# Mutating an antibody Fv against a carrier domain-containing protein

The target is a carrier domain-containing protein from Actinomycetes: MTVSELHHDLAGLVVEASDGQISAADALAEPESLGLLGLTSLGYVRLIQAVEHRYGVVVEPDDDVSGLDTVPALADYLHSRGV

Starting Fv, with the heavy chain (HC) and light chain (LC) each numbered sequentially: VH: EVQLQQSGPELVKPGASVKVSCKASGYYSKIEAIYWVKQNHGESLEWIAYIEAGNSDKFYNQKFQGKATVTLDKSSSTAFMHLNSLTSEDSAVYYCARLFLWKEFWGQGTLVTVSA VL: QAVVTQESALTTSPGETVTLTCRSSTGAVTSNGHFNWVQEKPDHLFSGLIGVGMRRSPGVPARFSGSLTGDKAVLTITGAQTEDEAIYFCALLTDDPIVFGGGTKLTVL

This is the structural model for those sequences.
């Protein structure tokens, strides 16, 4: 999957995790944190679970996930995992 | 390592107010929440309120609306809970907790004693 | 508002596997609701154990695991140790309220 395709795929997961409160366009454009767009703490859990299910990855308890709250950061993380 | 440090115990008279602080180590993530809990004499727990750190949205347990006010100072990494119009029924240990994904850390508690 | 129910007390022995149960009055957990597990040790020492998604919080020993079966959350301690004697609370987390169970006092004899 290309970087552009992965970014759009992830933006779709953000829309789902936020129950449509965050648009795909806004998710793609956010450079700092999806939390600034109103993604709640529970919404972020849903997003990570959706990412794990969709891409067959497991986010470990000890992983440093503090910066995994943008589409580009999630894409980079998945790429490091062979996605 | 201590993740959350709460302010010390409070002994106050009925009708007074208290402000409990809860300082986090490091900065808050914008996708985490901070919430407050009351532990009653029978050791039961009640949720009071929480703040979403990213957009500062606040949600209150209906039982504590008008009693508690929560705020977050992101620059000092400190959450606050203000309790007003205290009665003896407000005497309890109060906790803050930090929720980030499945990671949850609790403060050490703040004893509030309301005594005539 | 949901009511969250737990066993009031359980007794186990070192090395035994014990399960603690947490149930919501609203039935099966929906995608919008999750259960968390928190341990209270003596002198009001609270530690998160199992977070949303049934994942261990950092530093929690591997003997603690969480699972979700229909309308209940289960905390399993595989090979209980004497230091596991504590009160265990579960919490139902939703978009609006957080609801705590009454807590289970675990005795390890």
């Amino acid at each position: 999957m290309t970087v552009s395709e992965l970014h759009h795929d992830l933006a779709g997961l953000v829309v789902e995790a936020s129950d449509g409160q965050i648009s795909a366009a806004d998710a793609l454009a956010e450079p700092e944190s999806l939390g600034l767009l109103g993604l709640t703490s529970l919404g972020y859990v849903r997003l990570i679970q959706a990412v794990e299910h969709r891409y067959g990855v497991v986010v470990e308890p000890d992983d440093d996930v503090s910066g995994l709250d943008t589409v580009p950061a999630l894409a980079d993380y998945l790429h490091s995992r062979g996605v | 390592e201590v993740q959350l440090q709460q302010s010390g115990p409070e002994l106050v008279k009925p009708g007074a107010s208290v402000k409990v602080s809860c300082k986090a180590s490091g900065y808050y993530s914008k996708i985490e929440a901070i919430y407050w809990v009351k532990q009653n004499h029978g050791e039961s727990l009640e949720w009071i309120a929480y703040i979403e750190a990213g957009n500062s949205d606040k949600f209150y347990n209906q039982k504590f609306q008008g009693k508690a006010t929560v705020t977050l100072d992101k620059s000092s990494s400190t959450a606050f809970m203000h309790l007003n119009s205290l009665t003896s029924e407000d005497s309890a240990v109060y906790y803050c907790a930090r929720l980030f994904l499945w990671k949850e850390f609790w403060g050490q508690g703040t004893l509030v004693t309301v005594s005539a | 508002q949901a009511v969250v129910t737990q066993e009031s007390a359980l007794t186990t022995s070192p090395g035994e596997t014990v399960t603690l149960t947490c149930r919501s009055s609203t039935g099966a957990v929906t995608s919008n609701g999750h259960f968390n597990w928190v341990q209270e040790k003596p002198d009001h020492l609270f530690s998160g154990l199992i977070g949303v998604g049934m994942r261990r919080s950092p530093g929690v020993p591997a003997r603690f695991s969480g699972s979700l079966t229909g309308d209940k959350a289960v905390l399993t301690i595989t090979g209980a140790q004497t230091e596991d004697e504590a009160i265990y609370f579960c919490a139902l987390l939703t978009d609006d309220p957080i609801v705590f169970g009454g807590g289970t006092k675990l005795t390890v004899l």

All structures and changes in binding here are computed predictions, not measurements.

## HC Ile31→Tyr / Phe100→Trp

HC Ile31 in CDR-H1 rests against target Tyr44 and Asp69, and HC Phe100 in CDR-H3 against target Val65. With Tyr and Trp in their places, predicted binding comes out about equal to the baseline, which is the starting design, so neither is kept.

Tyr31 adds hydrogen bonds to target Gly35, Ser41 and Asp69, and Trp100 reaches target Tyr44. Meanwhile, HC Lys30 leaves target Glu32, Ser33 and Leu36 to pair with Asp69. The gains and losses may cancel.

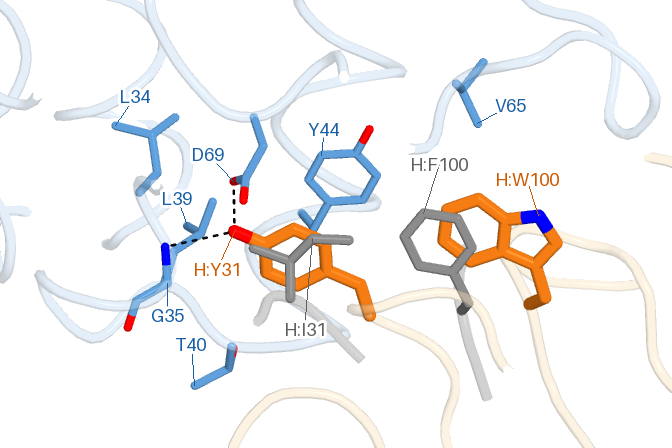
HC Ile31→Tyr / Phe100→Trp near target Gly35, Tyr44, Val65 and Asp69, with old side chains gray, new ones orange and target residues blue. Here and below, any dashes link polar atoms that lie close in one sampled model; the text follows the consensus of the predictions, so the two can differ.

## LC Arg55→Lys

LC Arg55 in CDR-L2 forms a salt bridge with target Glu52 and a hydrogen bond to the target Val59 backbone. Against the baseline, Lys is predicted to leave binding essentially unchanged, and Arg stays.

Lys makes both interactions too, so either long, positive side chain seems to serve.

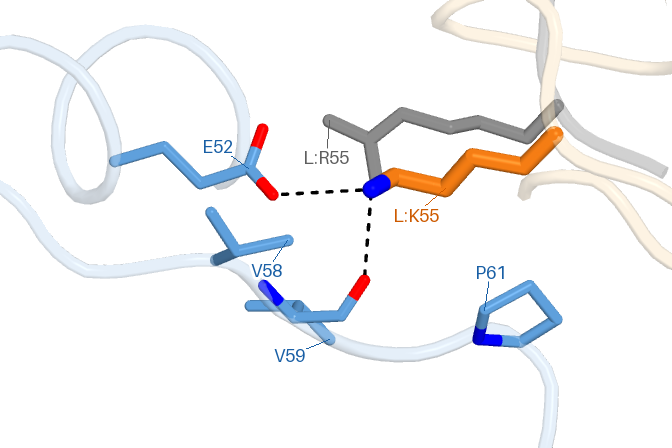
LC Arg55→Lys with target Glu52 and Val59.

## HC Ala33→Gly / LC Gly53→Asn

HC Ala33 in CDR-H1 only grazes target Ser41, as LC Gly53 in CDR-L2 does target Gln49. The pair lowers predicted affinity and is dropped.

Gly33 still brushes Ser41, while Asn53 packs against Gln49 and hydrogen-bonds to it. The contacts don't explain the loss. Both mutations alter backbone freedom, so either could unsettle its loop.

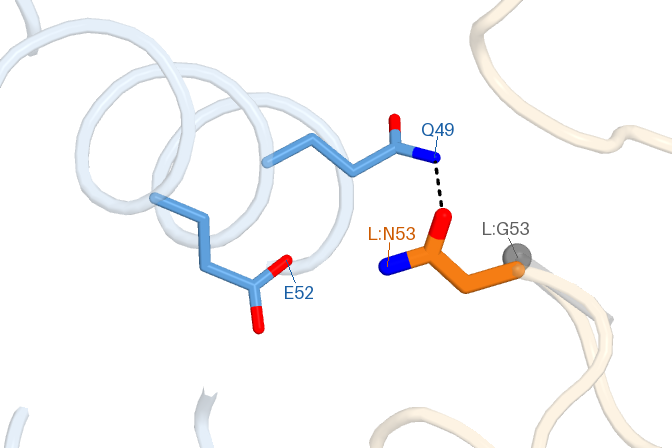
LC Gly53→Asn with target Gln49 and Glu52.

## HC Phe100→Val

This mutant changes only the CDR-H3 ring that lies against target Val65. With Val, binding comes out weaker than the baseline in the prediction, so Phe remains.

Val100 has no lasting contact with the target. It is hydrophobic but probably too short, whereas the earlier Trp could still reach Val65.

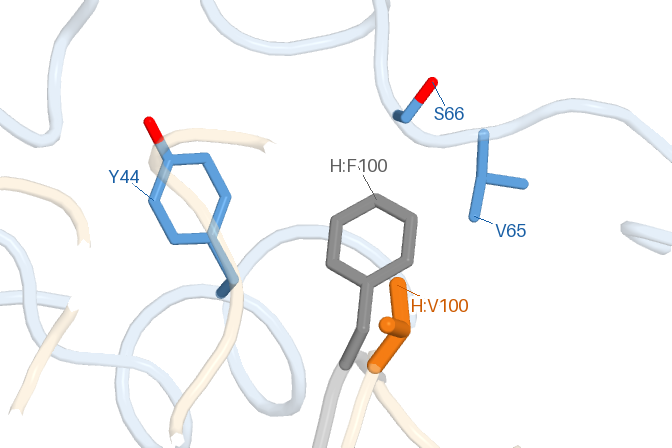
HC Phe100→Val with target Tyr44, Val65 and Ser66.

## HC Ser29→Val

HC Ser29 in CDR-H1 lightly touches target Ser66 and Asp69. Val is predicted to leave the Fv about as good a binder as the baseline, and is not adopted.

Val29 makes no stable contact, which suggests that serine's glancing ones contribute little.

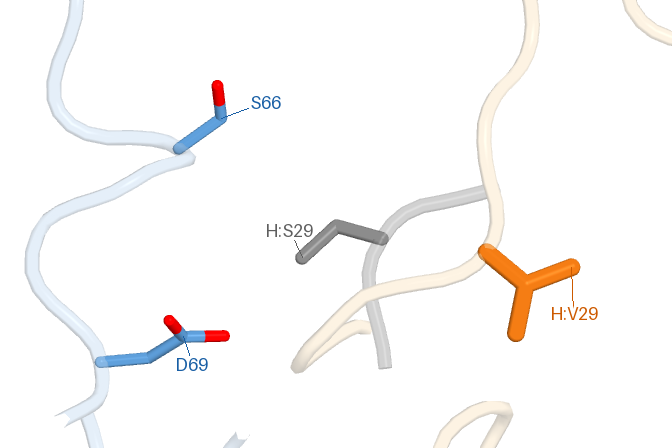
HC Ser29→Val with target Ser66 and Asp69.

## HC Asn55→Tyr / Leu101→Phe

HC Asn55 in CDR-H2 skims target Gly35 and Gly38. HC Leu101 in CDR-H3 sits in a hydrophobic patch formed by target Tyr44, Val45, Ile48 and Val65. Together the mutations reduce computed affinity, and the baseline stands.

Tyr55 packs against target Gly35 and Leu36, and HC Lys103 gains hydrogen bonds to the target backbone at Pro61 and Asp63. However, Phe101 loses Tyr44 and Val45, and HC Lys30 loses Leu36. A flat ring may fit the patch less well than branched leucine, though Tyr55 could also be responsible.

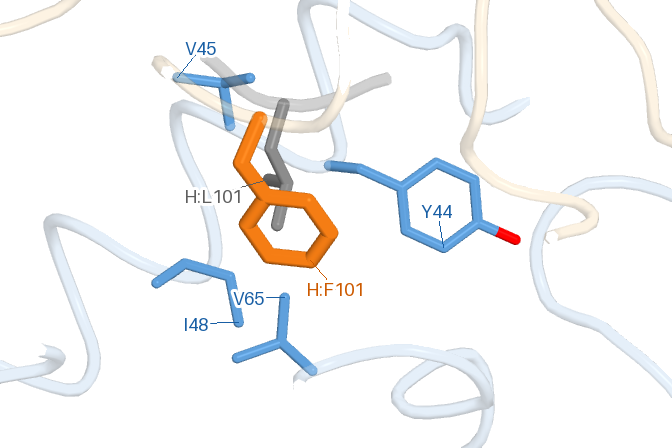
HC Leu101→Phe with target Tyr44, Val45, Ile48 and Val65.

## LC Asp95→Gly

LC Asp95 in CDR-L3 forms a salt bridge with target Arg46 but also lies near the like charge of target Asp19. With Gly, modelled binding is roughly level with the baseline, and Asp is retained.

Gly95 just brushes target Leu42. Removing the carboxylate takes away both an attraction and a repulsion, which plausibly offset each other.

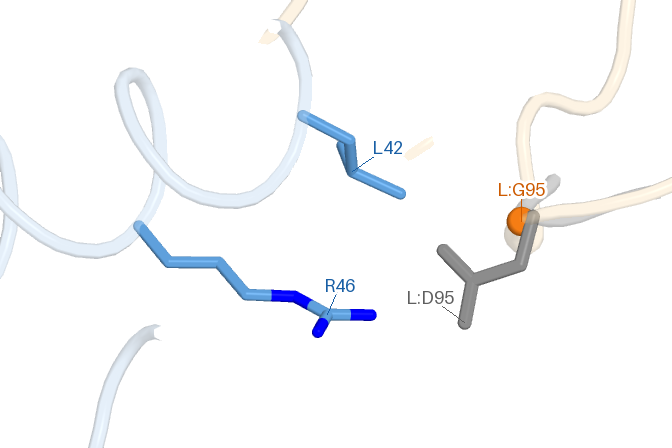
LC Asp95→Gly with target Leu42 and Arg46.

## LC Gly53→Arg

Here the CDR-L2 glycine that grazes target Gln49 is mutated alone. Against the baseline, Arg is predicted to make a poorer binder, so it is discarded.

Arg53 packs against Gln49 and forms a salt bridge with target Glu52. As with the Asn mutant, extra contacts accompany a worse result. The loop may need glycine's backbone freedom or lack of bulk.

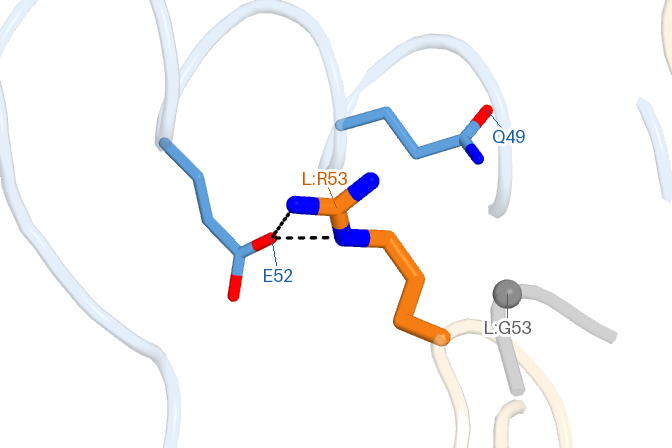
LC Gly53→Arg with target Gln49 and Glu52.

## HC Ser29→Ala / Lys103→Gly

HC Ser29 makes light contact with target Ser66 and Asp69, and HC Lys103 in CDR-H3 with target Pro61, Asp63 and Val65. This pair sharply lowers predicted affinity, and neither is carried forward.

Neither new residue holds a contact, and the Fv shifts on the target, with HC Lys30 trading target Glu32, Ser33 and Leu36 for Asp69. Since Val was tolerated at 29, Gly103 is the likelier cause, though it is not tested alone. It may loosen CDR-H3, and it removes a positive charge near an acidic target loop.

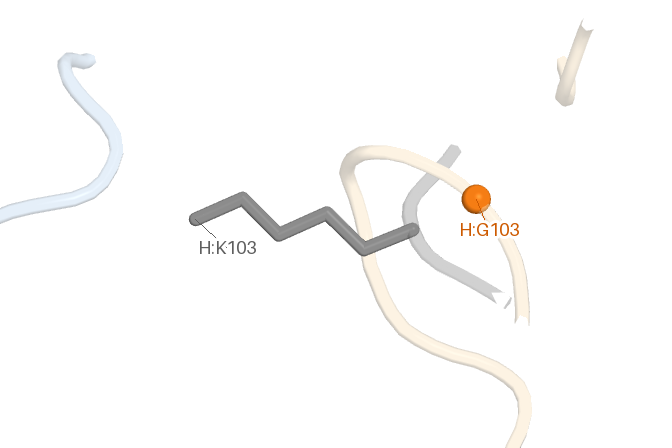
HC Lys103→Gly, with the old binder laid onto the new pose and no target residue close enough to draw.

## HC Lys30→Asn

HC Lys30 in CDR-H1 forms a salt bridge with target Glu32 and leans on target Ser33 and Leu36. With Asn, predicted binding comes out stronger, and this mutant becomes the baseline.

Asn30 keeps the packing and loses the salt bridge, so the contacts offer no explanation. An exposed ion pair often earns little, and a shorter side chain may cost less to hold in place.

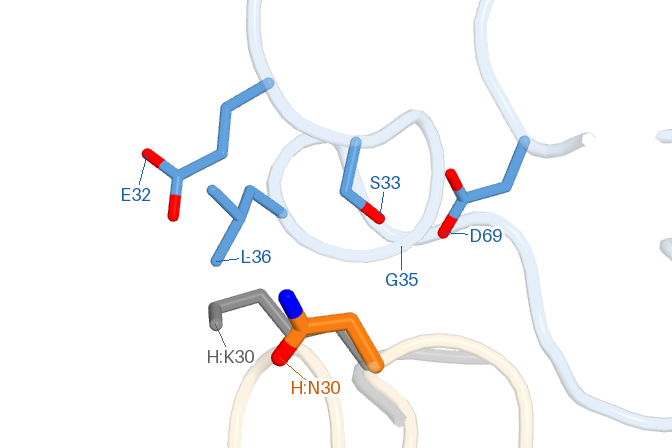
HC Lys30→Asn with target Glu32, Ser33 and Leu36.

## HC Ile31→Leu / Leu101→Asn

HC Ile31 contacts target Tyr44 and Asp69, while HC Leu101 covers target Tyr44, Val45, Ile48 and Val65. The double mutant is predicted to be a much poorer binder than the baseline and is set aside.

Leu31 keeps isoleucine's partners, but Asn101 loses Val45 and Ile48. A polar amide on a hydrophobic patch is the likely problem, although an effect of Leu31 cannot be excluded.

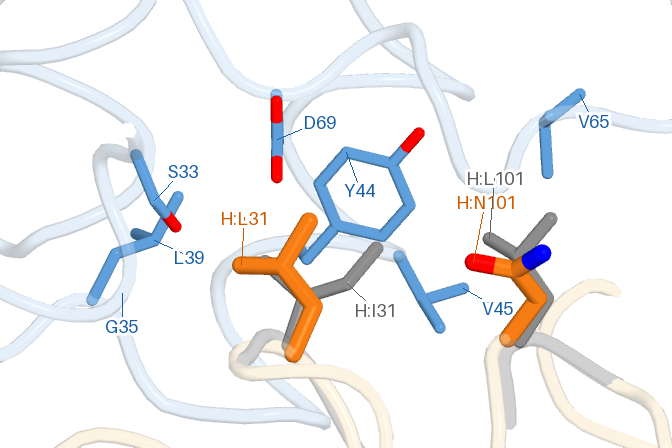
HC Ile31→Leu / Leu101→Asn with target Tyr44, Val45, Val65 and Asp69.

## HC Glu52→Asn

HC Glu52 in CDR-H2 lies against target Thr40 and hydrogen-bonds to the target Ser41 backbone. Asn lowers predicted affinity relative to the baseline, so Glu stays.

Asn52 barely reaches either residue, and a new contact between LC His34 and target Val45 does not compensate. Ser41 begins a helix, where exposed backbone NH groups favor a carboxylate. The shorter, neutral Asn probably cannot cap it.

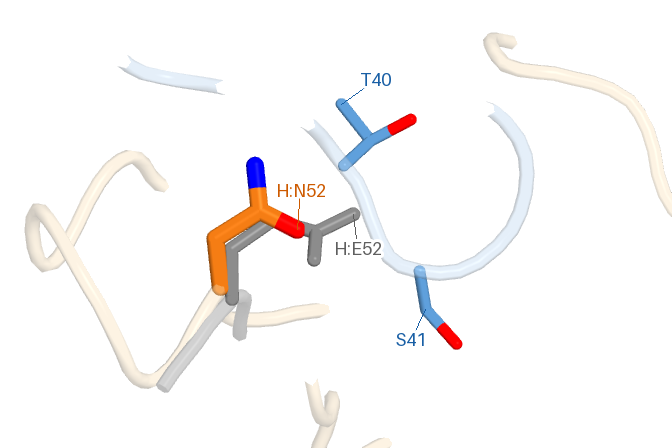
HC Glu52→Asn with target Thr40 and Ser41.

## HC Ser29→Arg / LC Val52→Pro

HC Ser29 sits at the fringe near target Ser66 and Asp69, and LC Val52 in CDR-L2 rests on target Val45. With both mutations, computed binding is stronger than the baseline, and both are carried forward.

Arg29 forms a salt bridge with target Asp63 and packs against Ser66. Pro52 covers target Leu42 as well as Val45. CDR-H3 also resettles: HC Phe100 gains target Tyr44 and Pro61, HC Leu101 trades Val65 for Pro61, and HC Trp102 loses Val59. The charge pairing, a stiffer CDR-L2 or this repacking could each contribute.

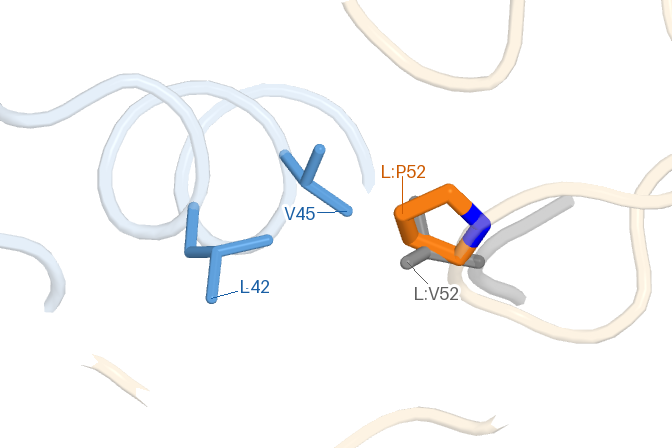
LC Val52→Pro with target Leu42 and Val45.

## HC Glu32→Tyr / Gly54→Ala

HC Glu32 in CDR-H1 hardly touches target Ser41, and HC Gly54 in CDR-H2 skims target Gly35 and Leu36. The pair is predicted to give a better binder and becomes the new baseline.

Tyr32 remains marginal, while Ala54 packs against Gly35. HC Ile31 gains target Leu34 and Gly35, and the HC Ala33 backbone hydrogen-bonds to Ser41, though HC Arg29 loses Ser66 and HC Asn30 loses Leu36. The added methyl may fill a gap, and removing a negative charge may suit this acidic target. Their effects cannot be separated.

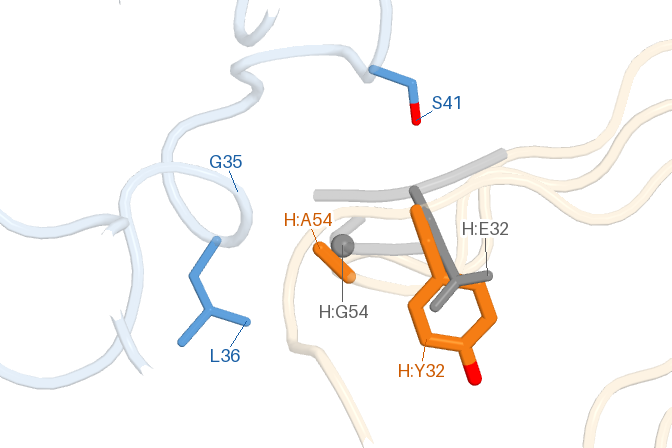
HC Glu32→Tyr / Gly54→Ala with target Gly35, Leu36 and Ser41.

## HC Asn30→Ser / Ile31→Tyr

HC Asn30 now just grazes target Asp69, while HC Ile31 nestles among target Leu34, Gly35, Leu39, Tyr44 and Asp69. Relative to the baseline, these mutations lower predicted affinity, and both are dropped.

Ser30 hydrogen-bonds to Asp69, and Tyr31 to the backbones of Leu34, Gly35 and Asp69. But Tyr31 no longer packs against Leu34 and Gly35, and the bond from HC Ala33 to target Ser41 disappears. Buried polar groups must give up water, which may be why neither mutant containing Tyr31 gains overall. Ser30 could also play a part.

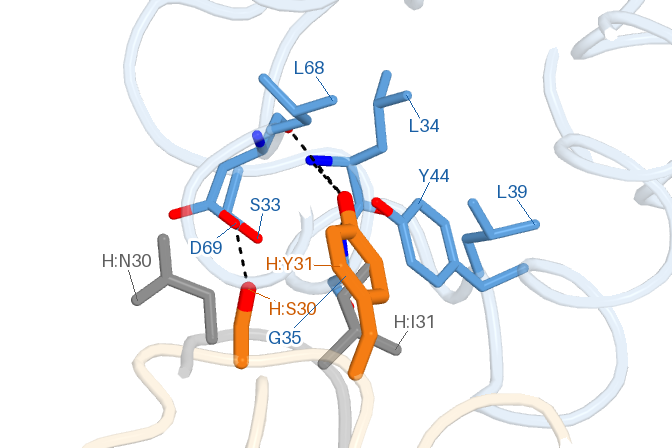
HC Asn30→Ser / Ile31→Tyr with target Leu34, Gly35, Tyr44 and Asp69.

## HC Tyr27→Thr / LC Leu93→Asn

HC Tyr27 in CDR-H1 has no persistent target contact, and LC Leu93 in CDR-L3 only brushes target Leu42. With Thr and Asn, predicted binding comes out weaker, leaving the baseline in place.

Neither new residue engages the target. HC Ile31 loses target Leu34, and HC Phe100 and Leu101 lose Pro61, despite new CDR-H3 contacts with Ser66 and Val59. One or both original residues may support the loops that do the binding.

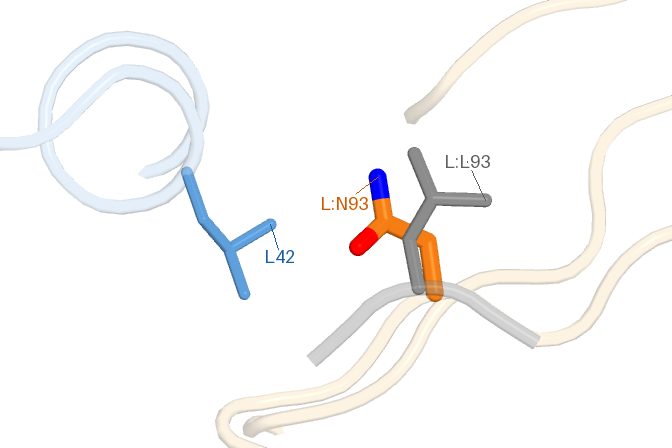
LC Leu93→Asn with target Leu42.

## LC His34→Phe

LC His34 in CDR-L1 lies against target Leu42. Phe is predicted to leave binding about where the baseline has it, so His stays.

Phe34 extends to target Val45 and Arg46, but LC Pro52 loses Leu42 and HC Lys103 loses target Pro61. The packing seems to be redistributed with no net gain.

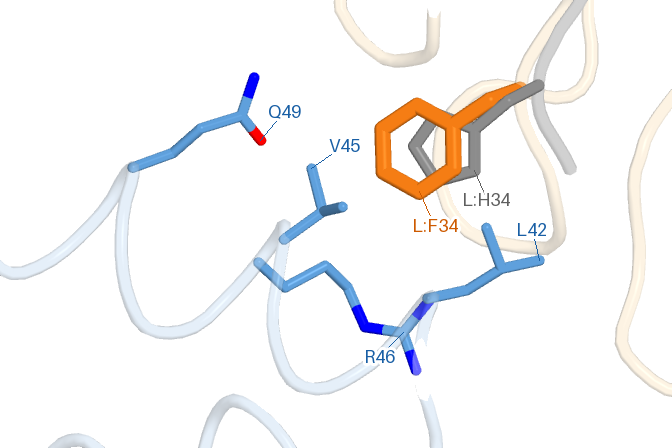
LC His34→Phe with target Leu42, Val45 and Arg46.

## HC Phe100→Tyr

HC Phe100 now packs against target Tyr44 and Pro61. Tyr keeps predicted affinity near the baseline and is not adopted.

Tyr100 retains both partners and adds target Asp62. The ring appears to do the work, with little benefit from the hydroxyl.

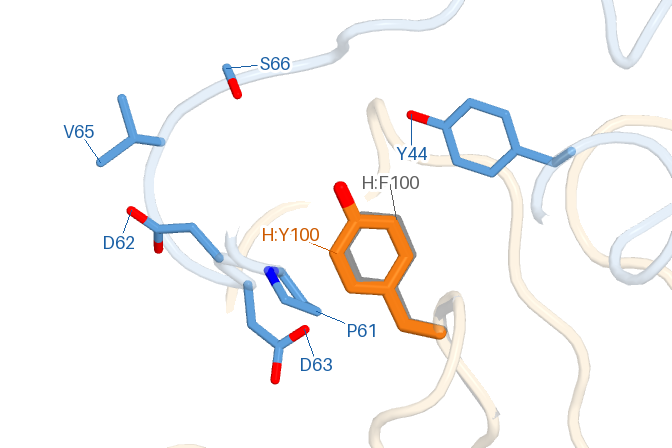
HC Phe100→Tyr with target Tyr44, Pro61 and Asp62.

## The final design and what the target wants

The best design carries HC Ser29→Arg / Lys30→Asn / Glu32→Tyr / Gly54→Ala and LC Val52→Pro. It is predicted to bind far better than the starting Fv, with a confidently modelled interface.

Final sequence: VH: EVQLQQSGPELVKPGASVKVSCKASGYYRNIYAIYWVKQNHGESLEWIAYIEAANSDKFYNQKFQGKATVTLDKSSSTAFMHLNSLTSEDSAVYYCARLFLWKEFWGQGTLVTVSA VL: QAVVTQESALTTSPGETVTLTCRSSTGAVTSNGHFNWVQEKPDHLFSGLIGPGMRRSPGVPARFSGSLTGDKAVLTITGAQTEDEAIYFCALLTDDPIVFGGGTKLTVL

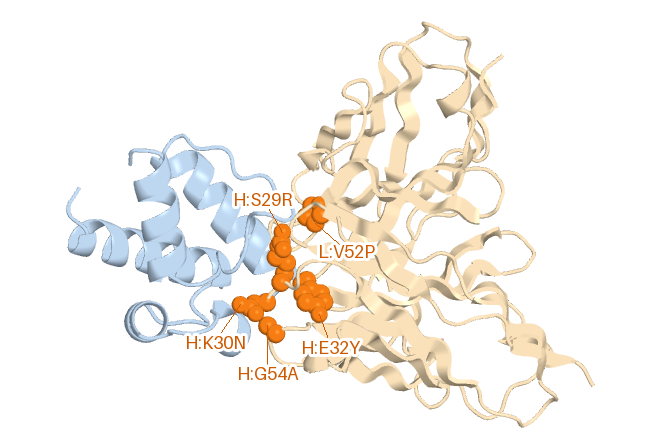
The whole final complex, with the target pale blue, the binder pale orange and side chains that differ from the start as orange spheres.

The predictions favor hydrophobic CDR-H3 side chains over target Tyr44, Val45, Ile48 and Pro61: an aromatic ring at HC 100 and Leu at HC 101, alongside the unmutated Trp102. HC Ile31 and Ala54 fit around target Gly35, while LC Pro52 and a ring at LC 34 cover target Leu42.

The favored polar anchors are HC Glu52 at target Thr40 and Ser41, and Arg or Lys at LC 55 facing target Glu52. Asn is preferred to Lys at HC 30. HC Arg29, Tyr32 and Ala54 and LC Pro52 are supported only as parts of pairs.

The predictions argue against shrinking HC 100, replacing HC Glu52 with Asn, or adding bulk at LC Gly53. Paired mutants also suggest leaving HC Tyr27, Leu101 and Lys103 and LC Leu93 alone. Above all, an extra hydrogen bond or salt bridge does not reliably improve predicted binding to this target, especially when it costs existing packing.